# Point mutations across the paratope of a nanobody against ribonuclease Sa3

## The starting design and how it sits

The target is guanyl-specific ribonuclease Sa3, a bacterial enzyme that cuts RNA after guanosine. The binder is a nanobody, a single antibody domain that meets its target mainly through three loops, CDR1, CDR2 and CDR3. Both chains are numbered sequentially from their first residue, so the nanobody positions do not follow an antibody numbering scheme.

Target, Sa3: MGTVRESRLPVEARRTLVLIDKGGPFPYAKDGVVFGNFEGHLPKHRRGYYHEYTVSTPGSHDRGARRMVTGQGGEIYYTDDHYNSFRAVLR

Starting nanobody: QVQLVESGGGLVQAGGSLRLSCGASGTIGDIDEMGWYRQASGKQRELVASIFSGGSTRYADSVKGRFTISRDNAKNTVYLQMNSLKPEDTAVYYCKAHVLFPRESNAYWGQGTQVTVSS

Structure prediction before any mutation:
Amino acid sequence: MGTVRESRLPVEARRTLVLIDKGGPFPYAKDGVVFGNFEGHLPKHRRGYYHEYTVSTPGSHDRGARRMVTGQGGEIYYTDDHYNSFRAVLR
Amino acid sequence: QVQLVESGGGLVQAGGSLRLSCGASGTIGDIDEMGWYRQASGKQRELVASIFSGGSTRYADSVKGRFTISRDNAKNTVYLQMNSLKPEDTAVYYCKAHVLFPRESNAYWGQGTQVTVSS
């Protein structure tokens, strides 16, 4: 799995991290739901370990393809292709 | 759970057209994205086209202008219109849906449908 420094993330992704750190409020109704990791792109853990959040896409009328996924161990992952690949976020 | 059933694959001559359908059934949450991936023999599975609940679409560069994805939200069905088919489009085409349940999200895949484009 590739990596990306937090400072290299799009501004919208960094804003989502701020909201995650604060515990919200989140702009999308499904922000904070469990991410099931059924495809196994992330390390295997029990259901409930991962949560997902929307990273807004400028100009989009919907949630778009960009997401932040957090793990209970403090892991942070970023996808811009709607869960098909992830990069670990280095803070 | 969610089940995805693909249909519409088959054998077609180069330059021809096919329309794929994928219907989602079972206890269904909100479908955030539905789309098509393909895997040619000996190759990695790749995105072909997908459509989000808000109507935004994504296409692989290799199919832009030839393929069109559309969605019938009332039937939880996605369609892929494939025009100007080339032998390089030969692959197993898989439907994928990303589904949002009240407290969880997951991805689901269909079994695949073969598309073969002869020269």

Structures and changes in binding alike come from a prediction model; nothing here was measured in the laboratory.

In the modelled complex, the nanobody's CDR1 places two acidic residues against the target. D32 forms salt bridges with the target's R63 and R67, and both D32 and E33 reach H82. In CDR2, F52 lies against G64, A65 and H82, S56 bonds to D62, and R58 bonds to the backbone of D81. CDR3 covers the most ground. Its R103 and S105 pair backbone to backbone with the target strand around V34, E104 forms a salt bridge with R47, and K96 forms one with E39. Two framework residues contribute as well: Y37 bonds to N84 and W109 to E39.

Each mutant below is compared with the parent, the best design up to that point.

## D32S + S56Y + R103P

This mutant changes all three loops at once. In the parent, D32 holds R63 and R67 through its charge and also contacts H82. S56 hydrogen-bonds to D62 through both its backbone and its side chain, and R103 pairs with V34 through its backbone. The mutations bring in a small neutral residue, a large aromatic one and a proline.

The triple mutant is expected to be a weaker binder, and the parent stays. The model gives no reliable placement for the new residues. Losing the negative charge opposite two arginines may contribute, but the three effects cannot be separated here.

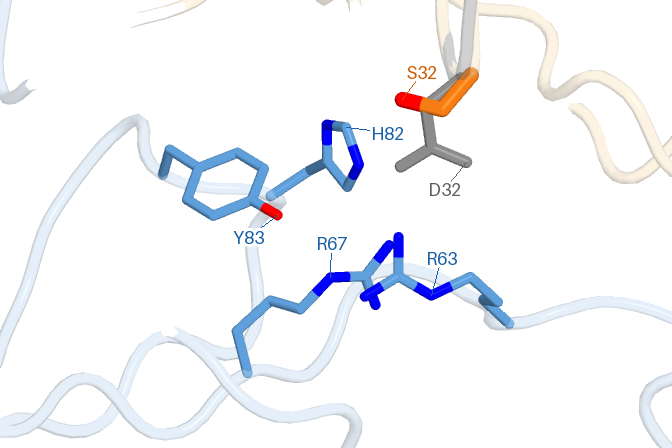
D32S laid onto the earlier design's pose, with the old side chain in gray, the new one in orange and target residues R63, R67, H82 and Y83 in blue. In every panel, a dashed line is a polar contact in that particular model; the discussion ignores those that don't recur across predictions.

## S56Y

Here the CDR2 mutation stands alone. S56 is a small polar residue bonded to the target's D62, and tyrosine replaces it with a bulky aromatic ring.

Predicted affinity is lower, so the parent is kept. Y56 has no dependable position in the model. Its size is a likely problem at a site where serine fits closely against D62.

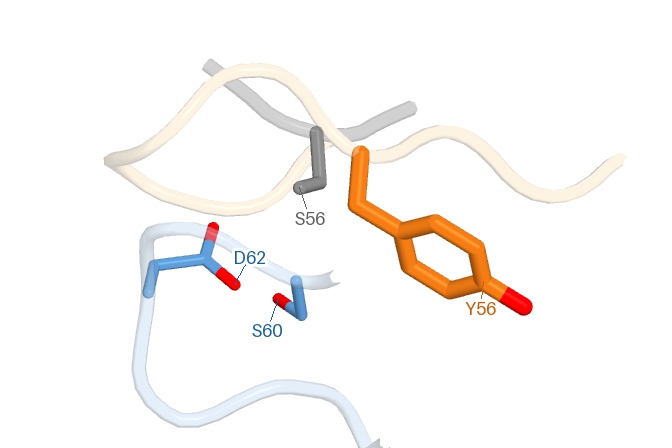
S56Y beside target residues S60 and D62.

## D32E

This mutation returns to CDR1, where D32 faces R63, R67 and H82. Glutamate keeps the negative charge and adds one carbon to the side chain.

The mutation is predicted to boost binding, and D32E becomes the new parent. E32 keeps every contact that D32 made, including both salt bridges, so the contact pattern does not explain the gain. The extra length may simply suit the two arginines better.

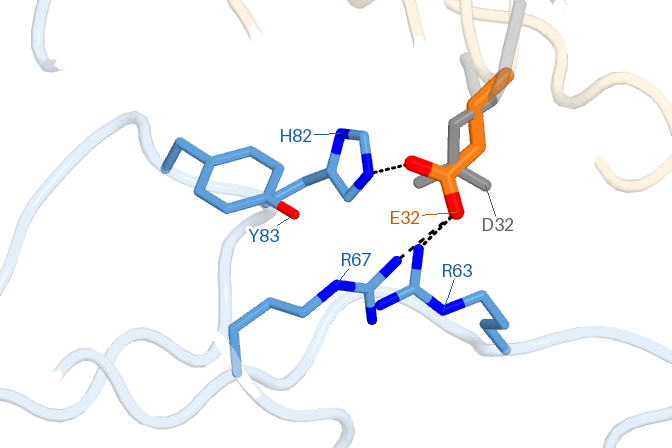
D32E beside target residues R63, R67, H82 and Y83.

## S105R

S105 sits in CDR3 alongside the target strand. Its backbone pairs with V34 and G36, and its side chain hydrogen-bonds to E52. Arginine is far larger and carries a positive charge, which could in principle face the acidic E52.

The modelled interaction gets much weaker, and the parent is unchanged. No trustworthy pose emerges for R105. One inference is that so large a side chain does not fit while the rest of the loop stays as it is.

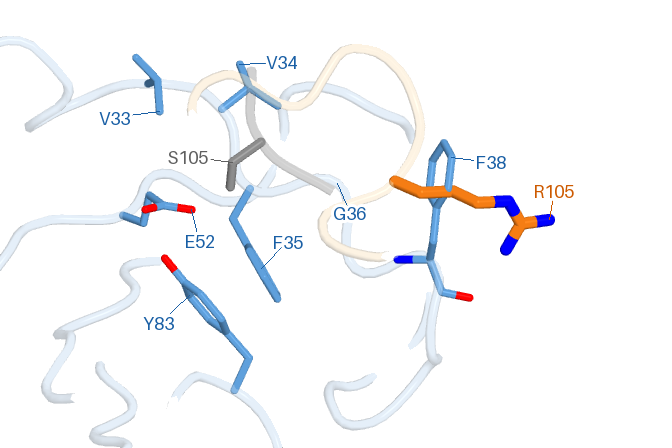
S105R laid onto the earlier design's pose, beside target residues V33, V34, F35, G36, F38, E52 and Y83.

## K96L

K96, at the start of CDR3, forms a salt bridge with the target's E39 and a hydrogen bond to N84. Leucine is hydrophobic and can do neither with its side chain.

This mutant is expected to be a much weaker binder, and the parent stands. L96 cannot be placed with confidence. The loss of a positive charge opposite E39 is the probable reason.

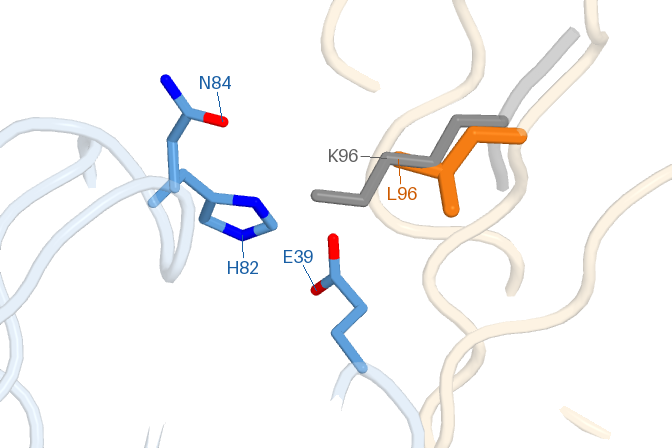
K96L beside target residues E39, H82 and N84.

## S105R + N106R + A107P

S105R now returns with two neighbouring mutations. In the parent, S105 pairs with the target strand and bonds to E52. N106 lies against F38, and its side chain bonds to the backbone of G36. A107 touches E39.

Predicted affinity is higher, and the triple mutant becomes the parent. R105 now forms a salt bridge with E52, bonds to Y83 and keeps its backbone pairing with V34. R106 rests against F38 despite lying near the like-charged R47, and P107 touches both F38 and E39. There are losses too, among them K96's bond to N84. The new charge pairing with E52 plausibly helps, but S105R fared badly alone, so the gain depends on at least one of its companions, and the data do not show which.

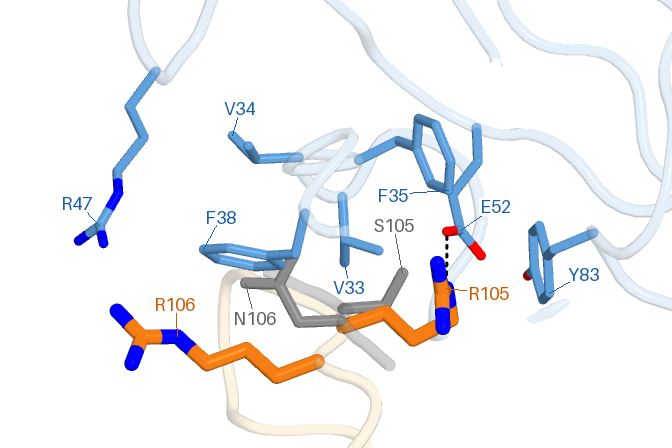
S105R and N106R beside target residues V33, V34, F35, F38, R47, E52 and Y83.

## F101Q

F101 lies near the tip of CDR3. Its only listed contact with the target is a hydrogen bond from its backbone to K30. Glutamine replaces the aromatic ring with a polar chain.

The mutation is predicted to diminish binding, and the parent is retained. Q101 holds no lasting contact with the target. Since the phenylalanine ring made no listed contact either, the contacts explain little; the loop may simply favor a hydrophobic residue here.

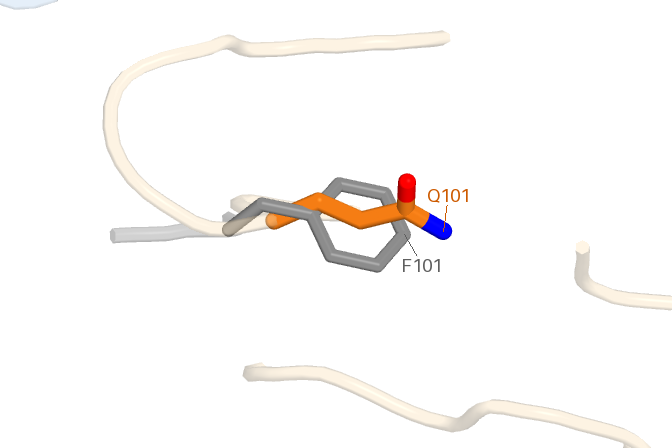
F101Q, with no target residue close enough to be drawn.

## R58L + R105K + R106Q

This mutant replaces three arginines. R58 in CDR2 bonds to the backbone of the target's D81. R105 pairs with E52, Y83 and V34, and R106 lies against F38. Leucine removes a charge, lysine keeps one, and glutamine is polar but neutral.

The modelled interaction gets weaker, and the parent remains. L58 now rests against A65 and D81. K105 keeps the salt bridge with E52 but loses the backbone bond to V34, and Q106 still touches F38. New bonds from CDR2 to D62 and S60 do not rescue the design. The lost bonds at 58 and 105 may both matter, though neither can be singled out.

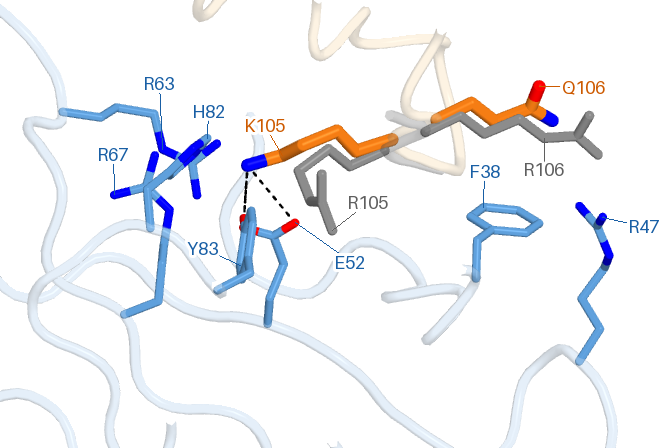
R105K and R106Q beside target residues F38, R47, E52, R63, R67, H82 and Y83.

## S56R

S56 is tested again, this time with a long, positively charged side chain. In the current parent, serine's side chain hydrogen-bonds to D62, an acidic residue that arginine could pair with.

Predicted affinity is much lower, and the parent is kept. The salt bridge with D62 does form in the model, yet it does not pay for the change. Like tyrosine before it, arginine is much larger than serine, so bulk is the likely shared fault.

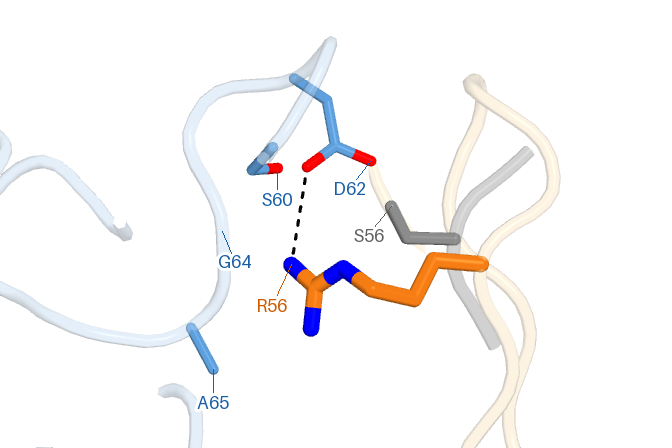
S56R beside target residues S60, D62, G64 and A65.

## E32S

This mutation removes the acid at position 32. E32 forms salt bridges with R63 and R67 and a hydrogen bond to H82; serine is short and uncharged.

The mutant is expected to be a far weaker binder, and E32 stays in the parent. S32 has no well-defined pose. The result fits a need for negative charge opposite the two target arginines.

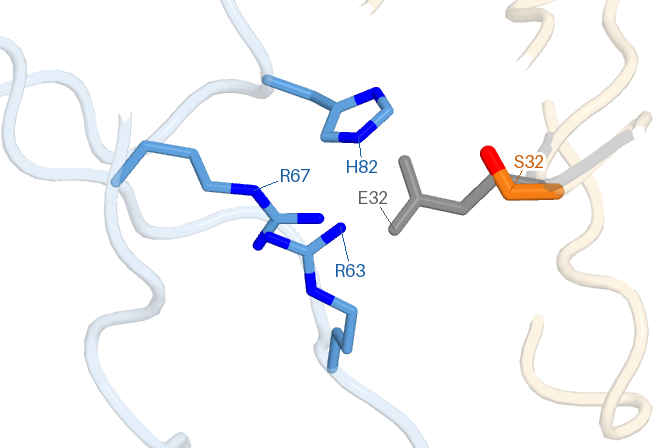
E32S laid onto the earlier design's pose, beside target residues R63, R67 and H82.

## L100N

L100, in CDR3, lies against the target's K30. Asparagine is similar in size but polar.

Predicted affinity is lower, and the parent does not change. N100 still touches K30, while the neighbouring F101 loses its backbone bond to that residue. Swapping a hydrophobic side chain for a polar one is the likelier cause.

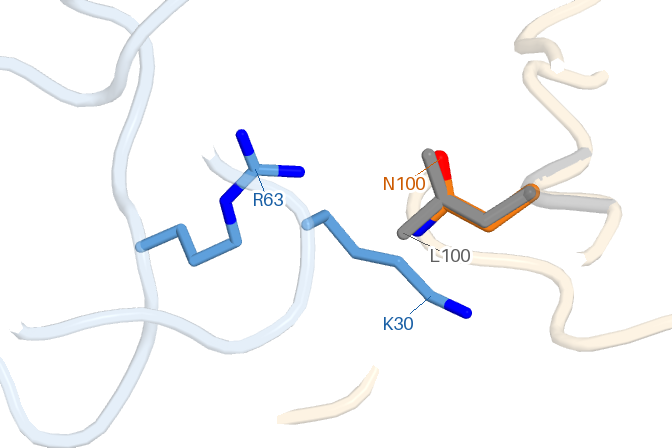
L100N beside target residues K30 and R63.

## L100V

The same leucine now becomes valine, which is still hydrophobic but slightly smaller.

The mutation is predicted to boost binding, and L100V joins the parent. V100 keeps the contact with K30, and the nanobody's D30 gains a salt bridge with that same target lysine. F101's backbone bond is lost here too, so that loss alone cannot account for the asparagine result. The added charge pairing probably contributes.

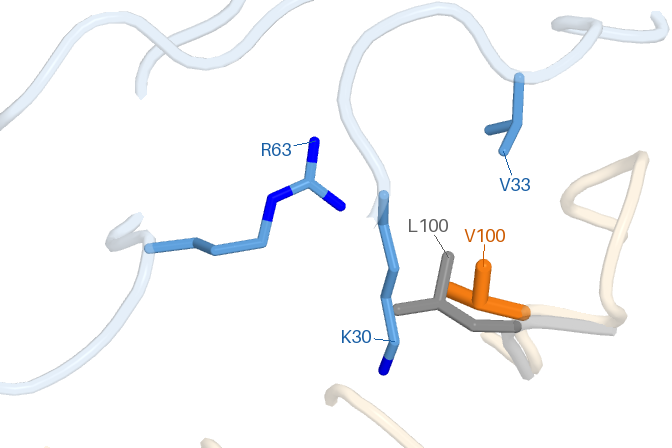
L100V beside target residues K30, V33 and R63.

## P102Q

P102 is near the tip of CDR3 and makes only a marginal contact with V33. Glutamine is polar and lacks proline's rigid ring.

The modelled interaction gets much stronger, and P102Q enters the parent. Q102 itself has no stable contact with the target. The gains lie elsewhere: E32 adds a salt bridge with K30, and R103's side chain bonds to the backbones of A29 and D31. A less rigid residue may let the loop settle so that R103 can reach them.

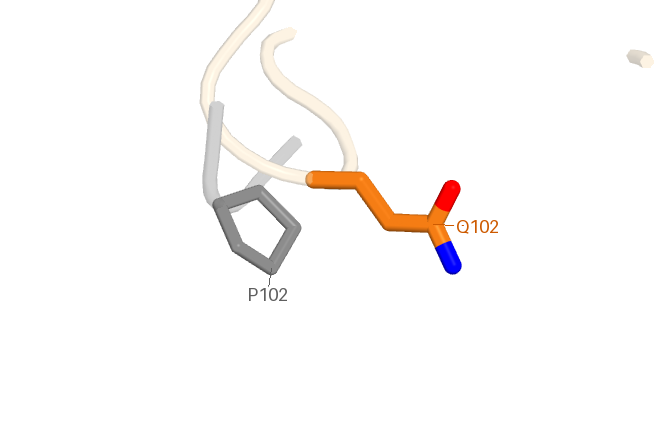
P102Q, with no target residue close enough to be drawn.

## F52Q

F52 in CDR2 lies against G64, A65 and H82. Glutamine gives up the aromatic ring but can form hydrogen bonds.

This mutant is expected to be a weaker binder, and the parent stays. Q52 bonds to the backbone of G64 but no longer touches A65 or H82, and E32 loses its bond to H82. The new bond apparently does not replace the ring's broad hydrophobic contact.

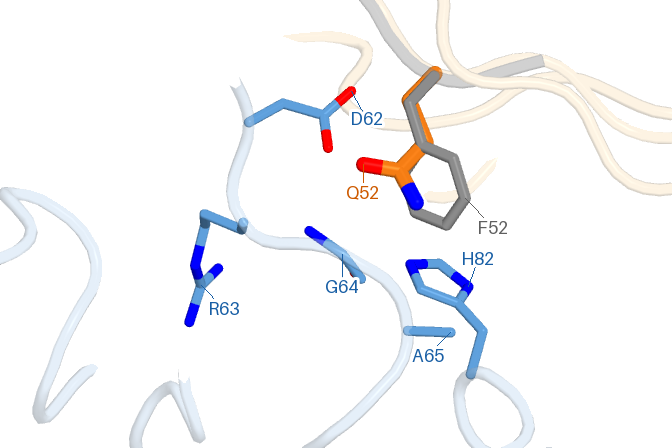
F52Q beside target residues D62, R63, G64, A65 and H82.

## R58S

R58's side chain bonds to the backbone of D81. Serine is polar too, but much shorter.

The mutation is predicted to diminish binding, and R58 is retained. S58 makes no lasting contact with the target, probably because it is too short to reach D81.

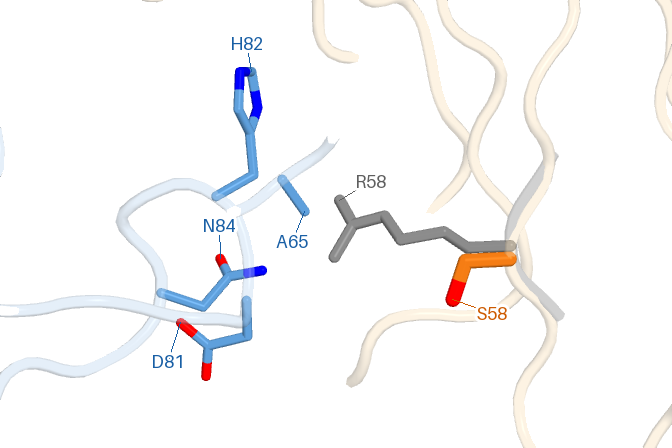
R58S beside target residues A65, D81, H82 and N84.

## H98M

H98 in CDR3 lies against the target's H82 and Y83. Methionine is flexible and hydrophobic, without an aromatic ring.

Predicted affinity is lower, and the parent is unchanged. M98 touches the same two residues, so the contacts do not explain the drop. An aromatic ring may simply suit these aromatic neighbours better.

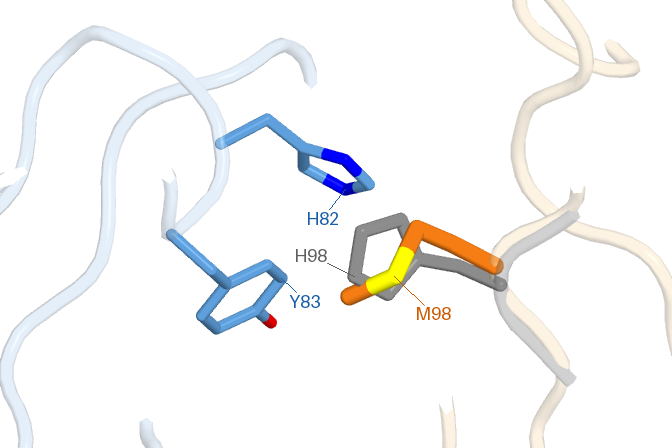
H98M beside target residues H82 and Y83.

## The final design

The best design is the parent that emerged from P102Q. It carries D32E, L100V, P102Q, S105R, N106R and A107P, and its predicted affinity is much higher than that of the starting nanobody.

Final nanobody: QVQLVESGGGLVQAGGSLRLSCGASGTIGDIEEMGWYRQASGKQRELVASIFSGGSTRYADSVKGRFTISRDNAKNTVYLQMNSLKPEDTAVYYCKAHVVFQRERRPYWGQGTQVTVSS

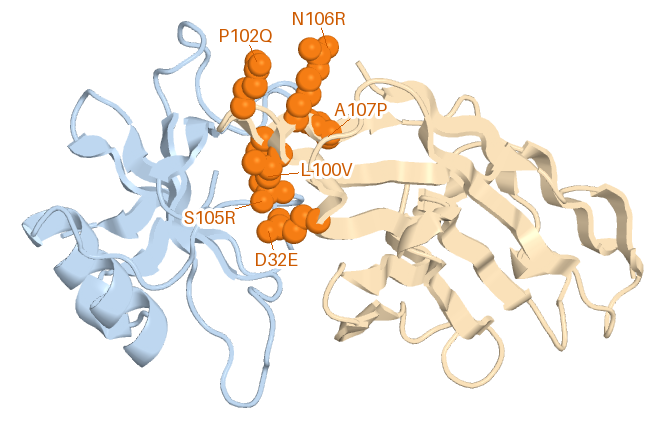
The whole final complex, with the target in pale blue, the binder in pale orange and the side chains that differ from the start as orange spheres.

## What Sa3 wants from a binder

The predictions favor a binder that matches charges at a few fixed points and keeps its side chains small or hydrophobic between them.

Position 32 needs an acid to face the target's R63 and R67. Glutamate is preferred to aspartate, and serine does badly. Position 96 needs a positive charge opposite E39, where leucine is strongly disfavored.

In CDR2, position 56 calls for a small polar residue beside D62. Tyrosine and arginine both fare worse, even though arginine forms a salt bridge. Position 52 favors an aromatic ring over glutamine against G64, A65 and H82. Position 58 favors arginine, which reaches D81; serine alone is worse, and leucine was tried only in company.

In CDR3, position 98 favors histidine over methionine, and position 101 phenylalanine over glutamine. Position 100, beside K30, suits a hydrophobic residue, with valine ahead of leucine and asparagine behind. Proline is best avoided at 102, where glutamine appears to help through its neighbours rather than by touching the target.

Positions 105 to 107 are best treated as a unit. Arginine at 105 can pair with E52, but it is predicted to help only alongside N106R and A107P, whose separate shares are unknown. E33, Y37, E104 and W109 also contact the target in the model, but they were never varied, so their importance remains open.